# Designing an antibody Fv against a 4Fe-4S ferredoxin

Our target is a 4Fe-4S ferredoxin from an unclassified Limnohabitans.

Here is its sequence: MKLPHIHTPRCTGCGWCVAACPPGVLSLQVVAWRKHAVLHDQQGCTGCSLCERRCPFGVITMVKTPQPVKPQA

And here is our starting Fv, numbered sequentially along each chain: VH: QVQLQQSGAELARPGASVKLSCKASGYTFDLAFISWVKQRTGQGLEWIGENRILSGKVYHNEKFRGKATLTADKSSSTAYVQLSSLTSEDSAVYFCARFNWREFSYYWGQGTLVTVSA VL: DVLMTQTPLSLPVSLGDQASISCRSSQSLLLSKDFTLLEWYLQKPGQSPKLLIYKASNRFSGVPDRFSGSGSGTDFTLKISRVEAEDLGVYYCFQNYGYTSTFGGGTKLEIK

Backbone model:
Amino acid sequence: MKLPHIHTPRCTGCGWCVAACPPGVLSLQVVAWRKHAVLHDQQGCTGCSLCERRCPFGVITMVKTPQPVKPQA
Amino acid sequence: QVQLQQSGAELARPGASVKLSCKASGYTFDLAFISWVKQRTGQGLEWIGENRILSGKVYHNEKFRGKATLTADKSSSTAYVQLSSLTSEDSAVYFCARFNWREFSYYWGQGTLVTVSA
Amino acid sequence: DVLMTQTPLSLPVSLGDQASISCRSSQSLLLSKDFTLLEWYLQKPGQSPKLLIYKASNRFSGVPDRFSGSGSGTDFTLKISRVEAEDLGVYYCFQNYGYTSTFGGGTKLEIK
């Protein structure tokens, strides 16, 4: 299954992908004074790709599921 | 400033194929998407599809599935639409466009006229 | 695909008139609060289309305040409070919901 990968350095935090996510697994978070999208519930993602379609800046891509990794910070 | 420069007019015979280009400058090409729009003379706008350059994902209007193939070459910052099995219905101006949320505008190419005649 | 029905096809006006253009979608364009994926464009003769309104009611930068968009769900309206010569051309609504996008059929705003 493919999951959304967000290129956070160039994400503007516009919120279009969050609005477009039917299961609600994306959110906007502020990190180091920058608002950007985050996949907060990987297990809830259906792989529908609507978030990729909705990103006006093209910074979301659907990638094959990586192995789960522990949070780093 | 962003500019989209489209290839020159095409004259083709029925049954042929043509490949139209849209060269981008003034921005990072692979972090955008390129949309393609058809307009027949005196007619309205029809959305053909879009190419999400970073992923290579293409979204199509079903009307154009099999008619229009969207591709891109990141090294030359150029997007393409190939029109196959041309008929007179394919005679139109073809626009490429890119939306930029930060500037709140689409950047449009100048259009490419395709004329299909026997 | 989402069908977009635009009326009227032609709208003859005198300069200074109020103009109203309607657009109906075959399904709701509302993603969430404040996110309705409907846009309005103006195409003048010989030019590429220009964005007027996004998210149903937001004027694009530099667009005069005589242009206003309204509506939600499936029914949308573009209004021009006092038509000027520079407003003449063909207006299109455009949906960007789901996996595809669709233009309305267009409305030609022209002098009587």

Every structure and outcome that follows is a computer prediction, and none has been confirmed by experiment.

## Candidate 1: L:S101T

The predicted binding call for L:S101T is no real change. H: and L: mark the binder's heavy and light chains, and residues without a prefix belong to the target. This CDR-L3 serine hydrogen-bonds to R53, and threonine, which also has a hydroxyl, does the same. We keep the starting Fv as our working design, the best so far.

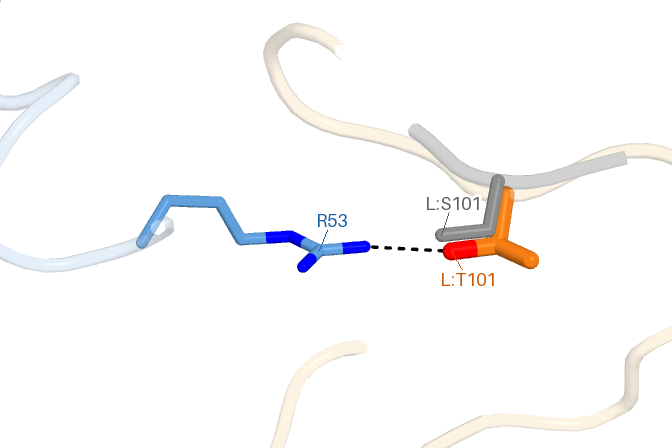
L:S101T beside R53, with the old side chain gray, the new one orange and the target residue blue. Dashes in these pictures mark polar contacts in a single prediction; the description keeps to bonds found in a majority of the models.

## Candidate 2: H:S55M/H:Y59L/L:L31V

Swap in H:S55M/H:Y59L/L:L31V and we get a weaker predicted binder. H:S55 has no steady contact, but H:Y59 hydrogen-bonds to E52 and leans on R53, while L:L31 touches A19, A20 and R54. The variant cannot be placed reliably, so we can only infer that losing the tyrosine or shortening the leucine matters.

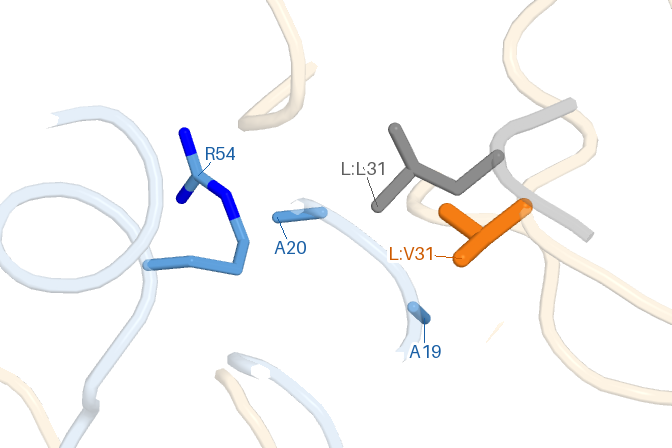
L:L31V near A19, A20 and R54, with the variant overlaid on the earlier pose.

## Candidate 3: H:K57Y

In this binder, H:K57Y is predicted to reduce binding. The CDR-H2 lysine lies against E52, and with tyrosine the pose becomes uncertain. A flexible, positive side chain probably suits that acidic neighbor better than a neutral ring.

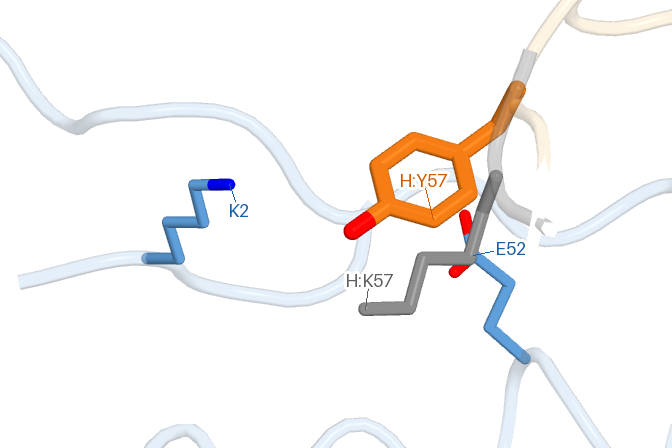
H:K57Y with target residues K2 and E52.

## Candidate 4: H:R52L/L:K55H/L:N96F

When introduced together, H:R52L/L:K55H/L:N96F are expected to impair binding. H:R52 hydrogen-bonds to the backbone of R53 and C55, L:N96 bonds to R53 and R54, and L:K55 has no consistent partner. No dependable pose emerges, plausibly because leucine and phenylalanine cannot make those side-chain bonds.

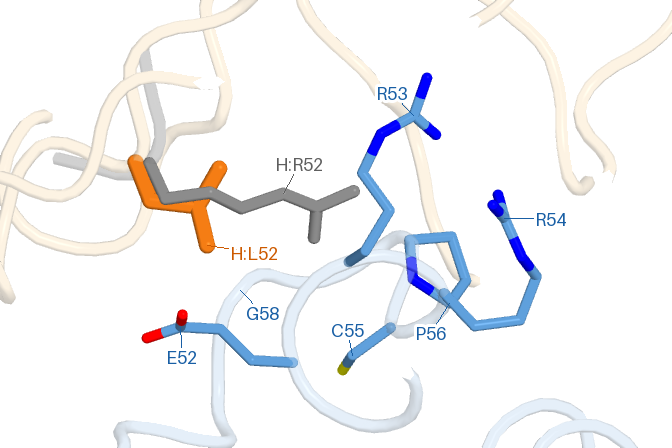
H:R52L near E52, R53 and C55, overlaid on the earlier pose.

## Candidate 5: L:S101K

The modelled effect of L:S101K is reduced target engagement. Serine and threonine both bond to R53, whereas lysine leaves the placement unresolved. My reading is that a long, positive side chain sits poorly beside that arginine.

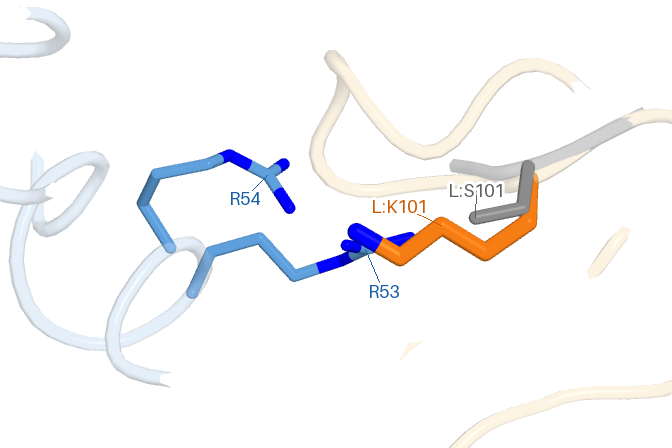
L:S101K beside R53 and R54, overlaid on the earlier pose.

## Candidate 6: L:L37V/L:G98W

We examine predicted binding for L:L37V/L:G98W, and the result is a loss. Both original residues meet R54, the leucine through packing and the glycine through a backbone hydrogen bond. Valine may fall short, or tryptophan may crowd the loop, but the new pose is too uncertain to tell.

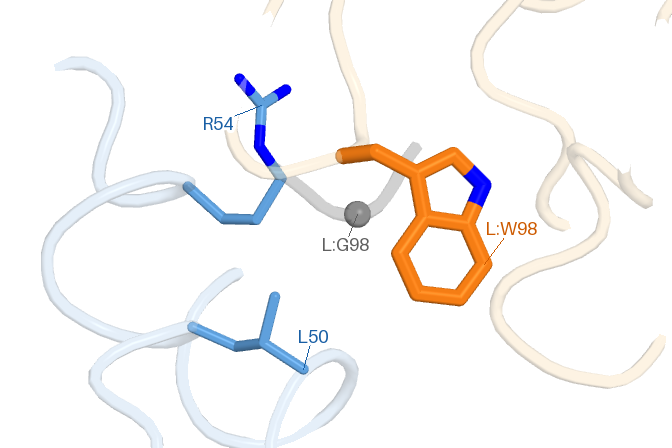
L:G98W with target residues L50 and R54.

## Candidate 7: L:L31F/L:L37V

The computed call for L:L31F/L:L37V is a loss in binding. These CDR-L1 leucines both rest against R54, and L:L31 also reaches A19 and A20. The replacements are still hydrophobic, yet the complex is no longer well defined, which suggests that shape matters here too.

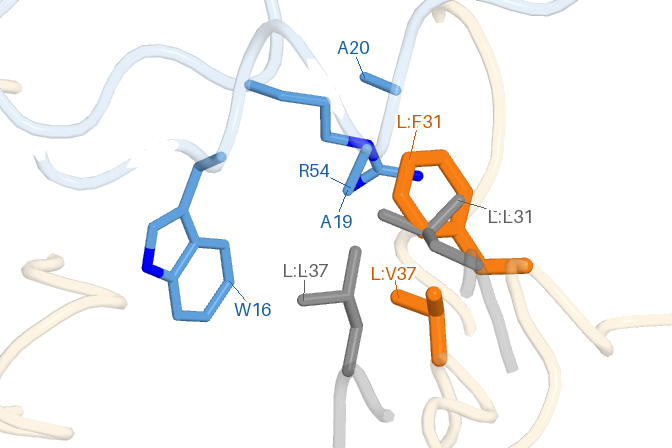
L:L31F/L:L37V among W16, A19, A20 and R54.

## Candidate 8: H:R102E

Swap in H:R102E and the Fv ends up a stronger predicted binder. The CDR-H3 arginine has no stable contact, whereas glutamate settles against C14, W16, P56 and F57 and hydrogen-bonds to W16.

Notice that its neighbors change too. H:N100 now touches P56 and bonds to its backbone, H:E103 reaches F57, and H:W101 gives up C14 and F57. The shorter side chain, able to accept a bond from tryptophan's ring NH, seems to let the loop reseat. This becomes our working design.

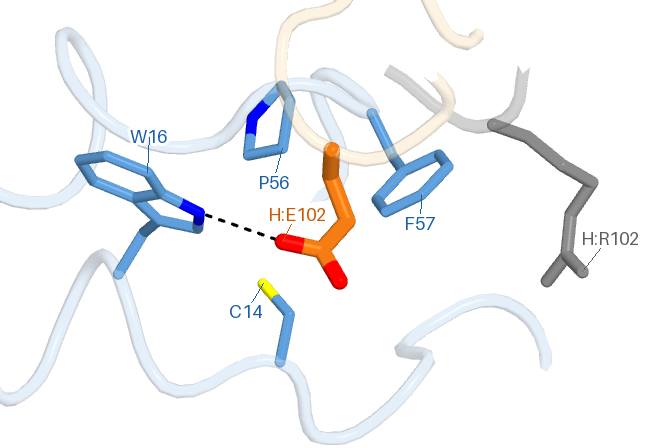
H:R102E among C14, W16, P56 and F57, with the old binder overlaid on the new pose.

## Candidate 9: H:S55Y/L:F35Y

In this binder, H:S55Y/L:F35Y sharply reduces predicted binding. In the working design, H:S55 now hydrogen-bonds to E52 and touches T61, while L:F35 lies against W16 and A19. The variant has no trustworthy pose. Either the added bulk in CDR-H2 or a hydroxyl on that nonpolar patch could be responsible.

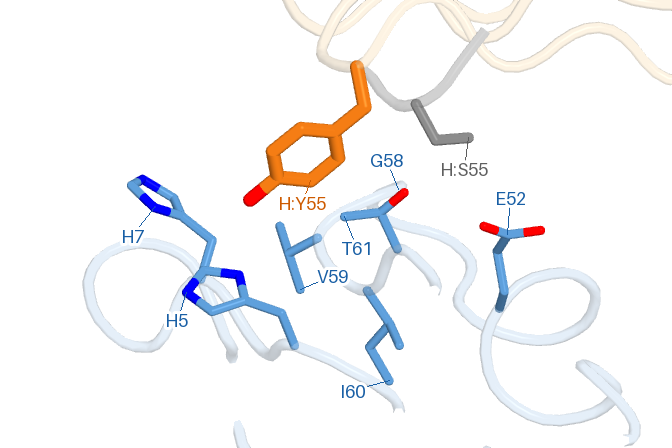
H:S55Y near H7, E52, V59 and T61.

## Candidate 10: H:R52H/H:L54N/H:S55G

Introduced into CDR-H2, H:R52H/H:L54N/H:S55G severely impairs modelled binding. The arginine bonds to the backbone of E52, R53 and C55, the leucine covers V59 and T61, and the serine bonds to E52. We get no reliable placement, perhaps because the loop gives up reach, hydrophobic surface and a hydroxyl all at once.

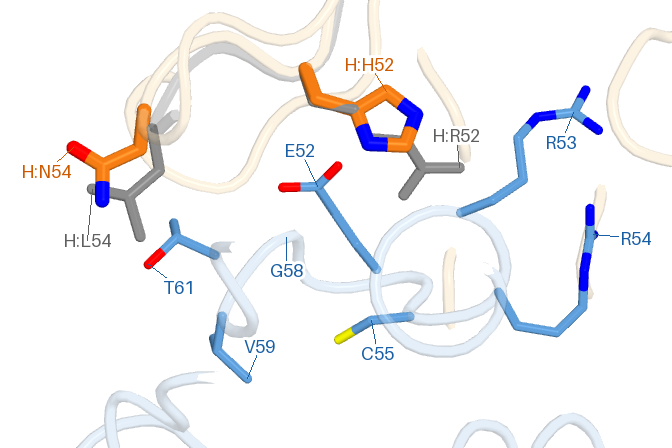
H:R52H/H:L54N near E52, R53, C55, V59 and T61, overlaid on the earlier pose.

## Candidate 11: H:R52F/L:Y99L/L:T100I

The predicted effect of H:R52F/L:Y99L/L:T100I is greatly reduced engagement. L:Y99 bonds to the C48 backbone and lies against C48 and L50, while L:T100 only grazes R53. The new arrangement is uncertain, but removing the hydrogen-bonding groups of both H:R52 and L:Y99 is a likely cost.

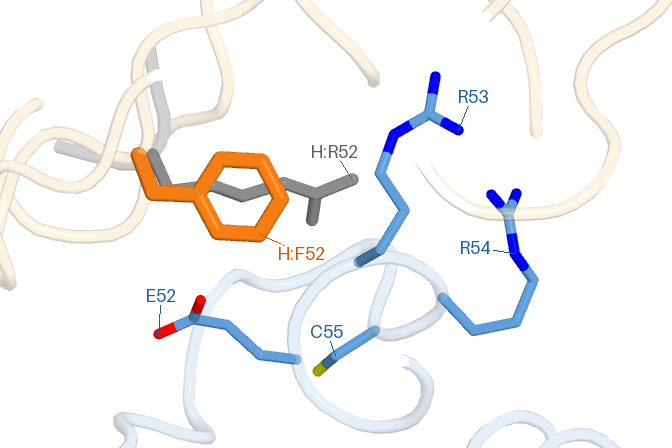
H:R52F beside E52, R53, R54 and C55, overlaid on the earlier pose.

## Candidate 12: H:R52W/H:N100I/L:K55D

We look at computed binding for H:R52W/H:N100I/L:K55D and find a large loss. H:R52 and H:N100 both bond to the target's backbone, the latter at P56, and L:K55 in CDR-L2 now touches W16. Hydrophobic replacements may break those bonds, and aspartate may not reach W16, though we have no firm pose to check.

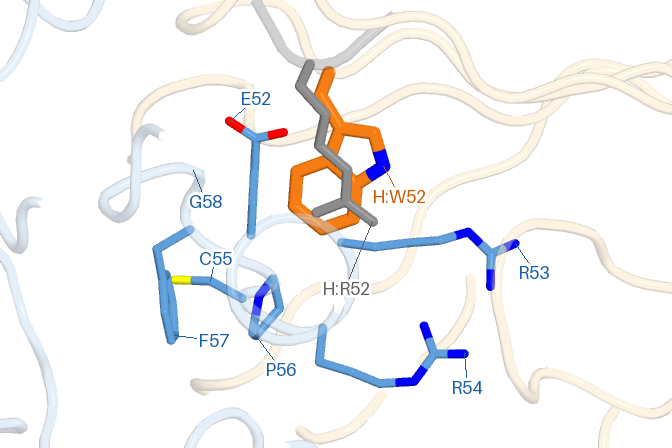
H:R52W beside the target stretch from E52 to G58.

## Candidate 13: H:F33V/H:S55Y

The predicted binding call for H:F33V/H:S55Y is a large gain. In CDR-H1, phenylalanine presses on P56, whereas valine just brushes C55, P56 and G58. The new tyrosine gives up serine's bond to E52 and spreads across H7, V59 and T61. Elsewhere, H:L31 gains contact with F57, H:L54 with G58 and H:F99 with W16, while H:N100 lets go of P56 and H:E102 of C14.

Remember that H:S55Y fares very badly alongside L:F35Y. Its partner substitution evidently matters, and we never see either change alone, so the credit goes to the pair. We carry both forward.

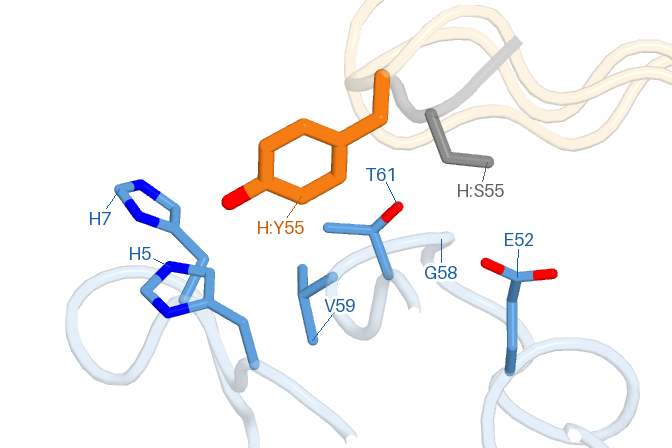
H:S55Y with H7, E52, V59 and T61 around it.

## Candidate 14: H:L54I

Swap in H:L54I and we have a much weaker predicted binder. Isoleucine touches H7, G58 and V59, just as leucine does. Next door, H:Y55 trades H7 for I60, and CDR-L3 even gains backbone bonds to R53 and R54. Branching nearer the backbone may disturb CDR-H2, but the contacts do not explain a loss this large.

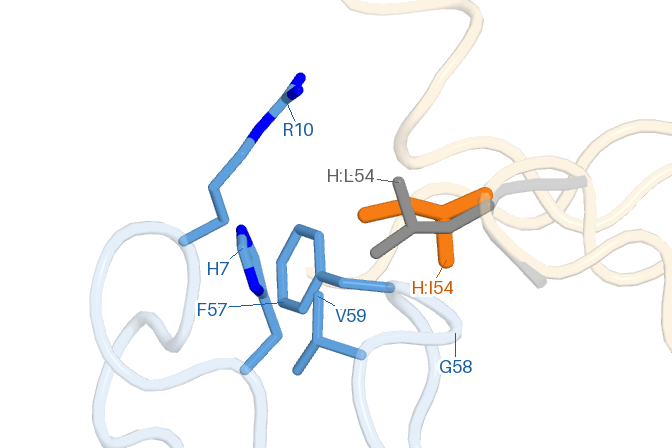
H:L54I near H7, G58 and V59.

## Candidate 15: H:R52Q

In this binder, H:R52Q is expected to reduce binding greatly. Here we see this arginine changed alone. Glutamine keeps the bond to the E52 backbone and touches G58, but loses the bonds to R53 and C55. Other contacts shift, with L:L31 leaving R54. Arginine's reach and multiple hydrogen-bond donors apparently outweigh any repulsion from nearby R53, which fits the earlier losses involving this position.

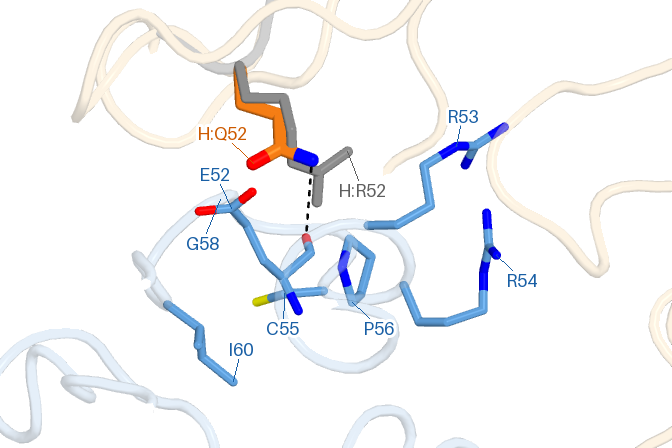
H:R52Q near E52, R53, C55 and G58.

## Candidate 16: H:K57R/L:D34G/L:T100V

When introduced into this binder, H:K57R/L:D34G/L:T100V improves predicted binding. Arginine keeps lysine's contact with E52 and adds a salt bridge. The light-chain contacts hardly change: L:G34 still has no steady partner, and L:V100 still skims R53. Meanwhile, H:N100 meets P56 and F57, and H:W101 leaves F57 and bonds to the R54 backbone. H:L54 loses G58, and H:F99 loses W16.

The salt bridge is a tempting explanation, and it fits the loss with tyrosine here, but nothing isolates it. All three substitutions join the working design.

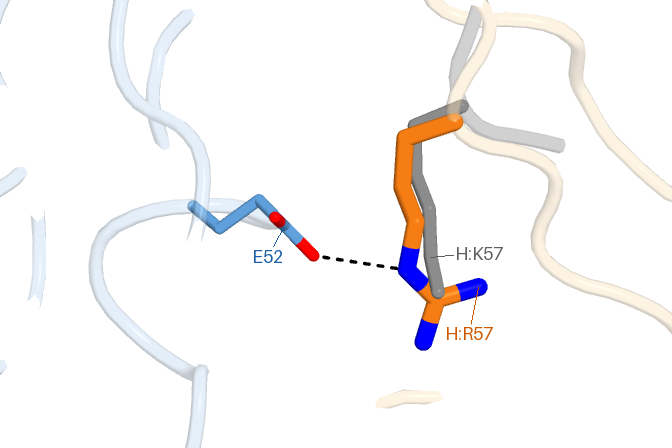
H:K57R beside target residue E52.

## Candidate 17: H:L54N/H:Y55L/H:R57Q

The computed effect of H:L54N/H:Y55L/H:R57Q is far weaker engagement. H:L54 and H:Y55 together cover H7, V59 and T61, and H:R57 pairs with E52. The variant cannot be positioned with confidence, probably because it sheds both hydrophobic bulk and a complementary charge.

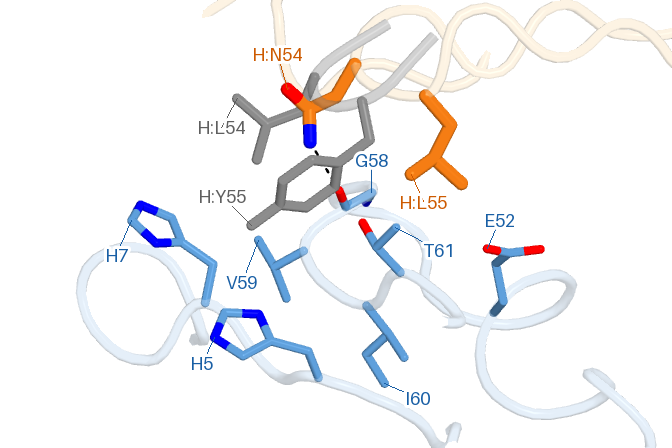
H:L54N/H:Y55L near H7, E52, V59 and T61.

## Candidate 18: H:F99Y/L:N96L

We examine predicted binding for H:F99Y/L:N96L, and the result is a large loss. H:Y99 only brushes P56, as the phenylalanine does. L:L96 keeps the backbone bond to R54 but loses asparagine's side-chain bonds to R53 and R54, and H:W101 loses its bond to R54 too. The missing bonds are the likelier cause, although we cannot rule out the tyrosine.

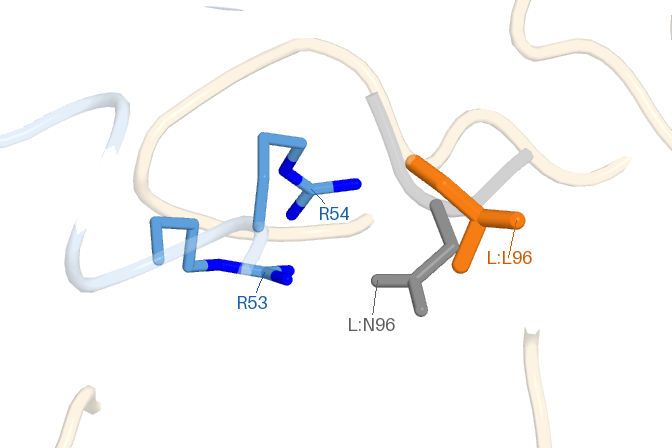
L:N96L beside R53 and R54.

## The resulting design

Our best design is candidate 16, which carries H:F33V/H:S55Y/H:K57R/H:R102E/L:D34G/L:T100V and is predicted to bind far better than the start.

Here is its sequence: VH: QVQLQQSGAELARPGASVKLSCKASGYTFDLAVISWVKQRTGQGLEWIGENRILYGRVYHNEKFRGKATLTADKSSSTAYVQLSSLTSEDSAVYFCARFNWEEFSYYWGQGTLVTVSA VL: DVLMTQTPLSLPVSLGDQASISCRSSQSLLLSKGFTLLEWYLQKPGQSPKLLIYKASNRFSGVPDRFSGSGSGTDFTLKISRVEAEDLGVYYCFQNYGYVSTFGGGTKLEIK

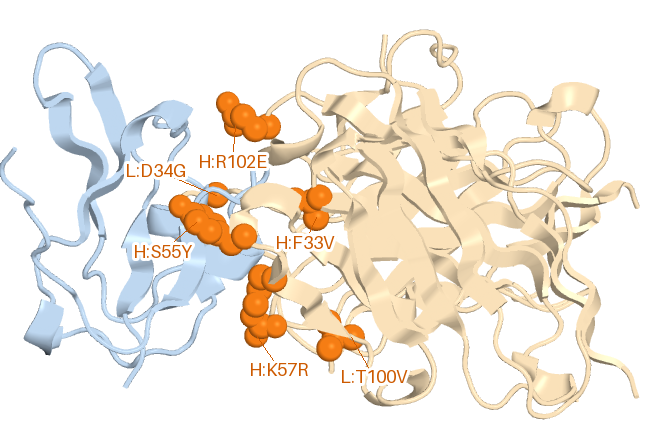
The whole final complex, with the target pale blue, the binder pale orange and the side chains that differ from the start as orange spheres.

## What this target wants from a binder

So what do the predictions favor? Around E52, R53 and R54, they favor well-placed polar groups: H:R52 reaching the target's backbone, the amide of L:N96 bonding to both arginines, and a small hydroxyl residue at L:S101, where threonine serves about equally. Complementary charges surround these, with H:E50 facing R53 and H:R57 facing E52. The tyrosines H:Y59 and L:Y99 add bonds to E52 and the C48 backbone.

Across H7, V59 and T61, they favor H:L54 beside the aromatic H:Y55, in a design that also has the smaller H:V33. Around W16, P56 and F57, they prefer glutamate to arginine at H:E102, while L:L31, L:F35 and L:L37 supply hydrophobic contact with W16, A19 and R54.

Single substitutions argue against lysine at L:S101, tyrosine at H:R57, glutamine at H:R52 and even isoleucine at H:L54. With less certainty, the combined substitutions argue against replacing hydrogen-bonding side chains with hydrophobic ones, or reshaping the hydrophobic face of CDR-L1.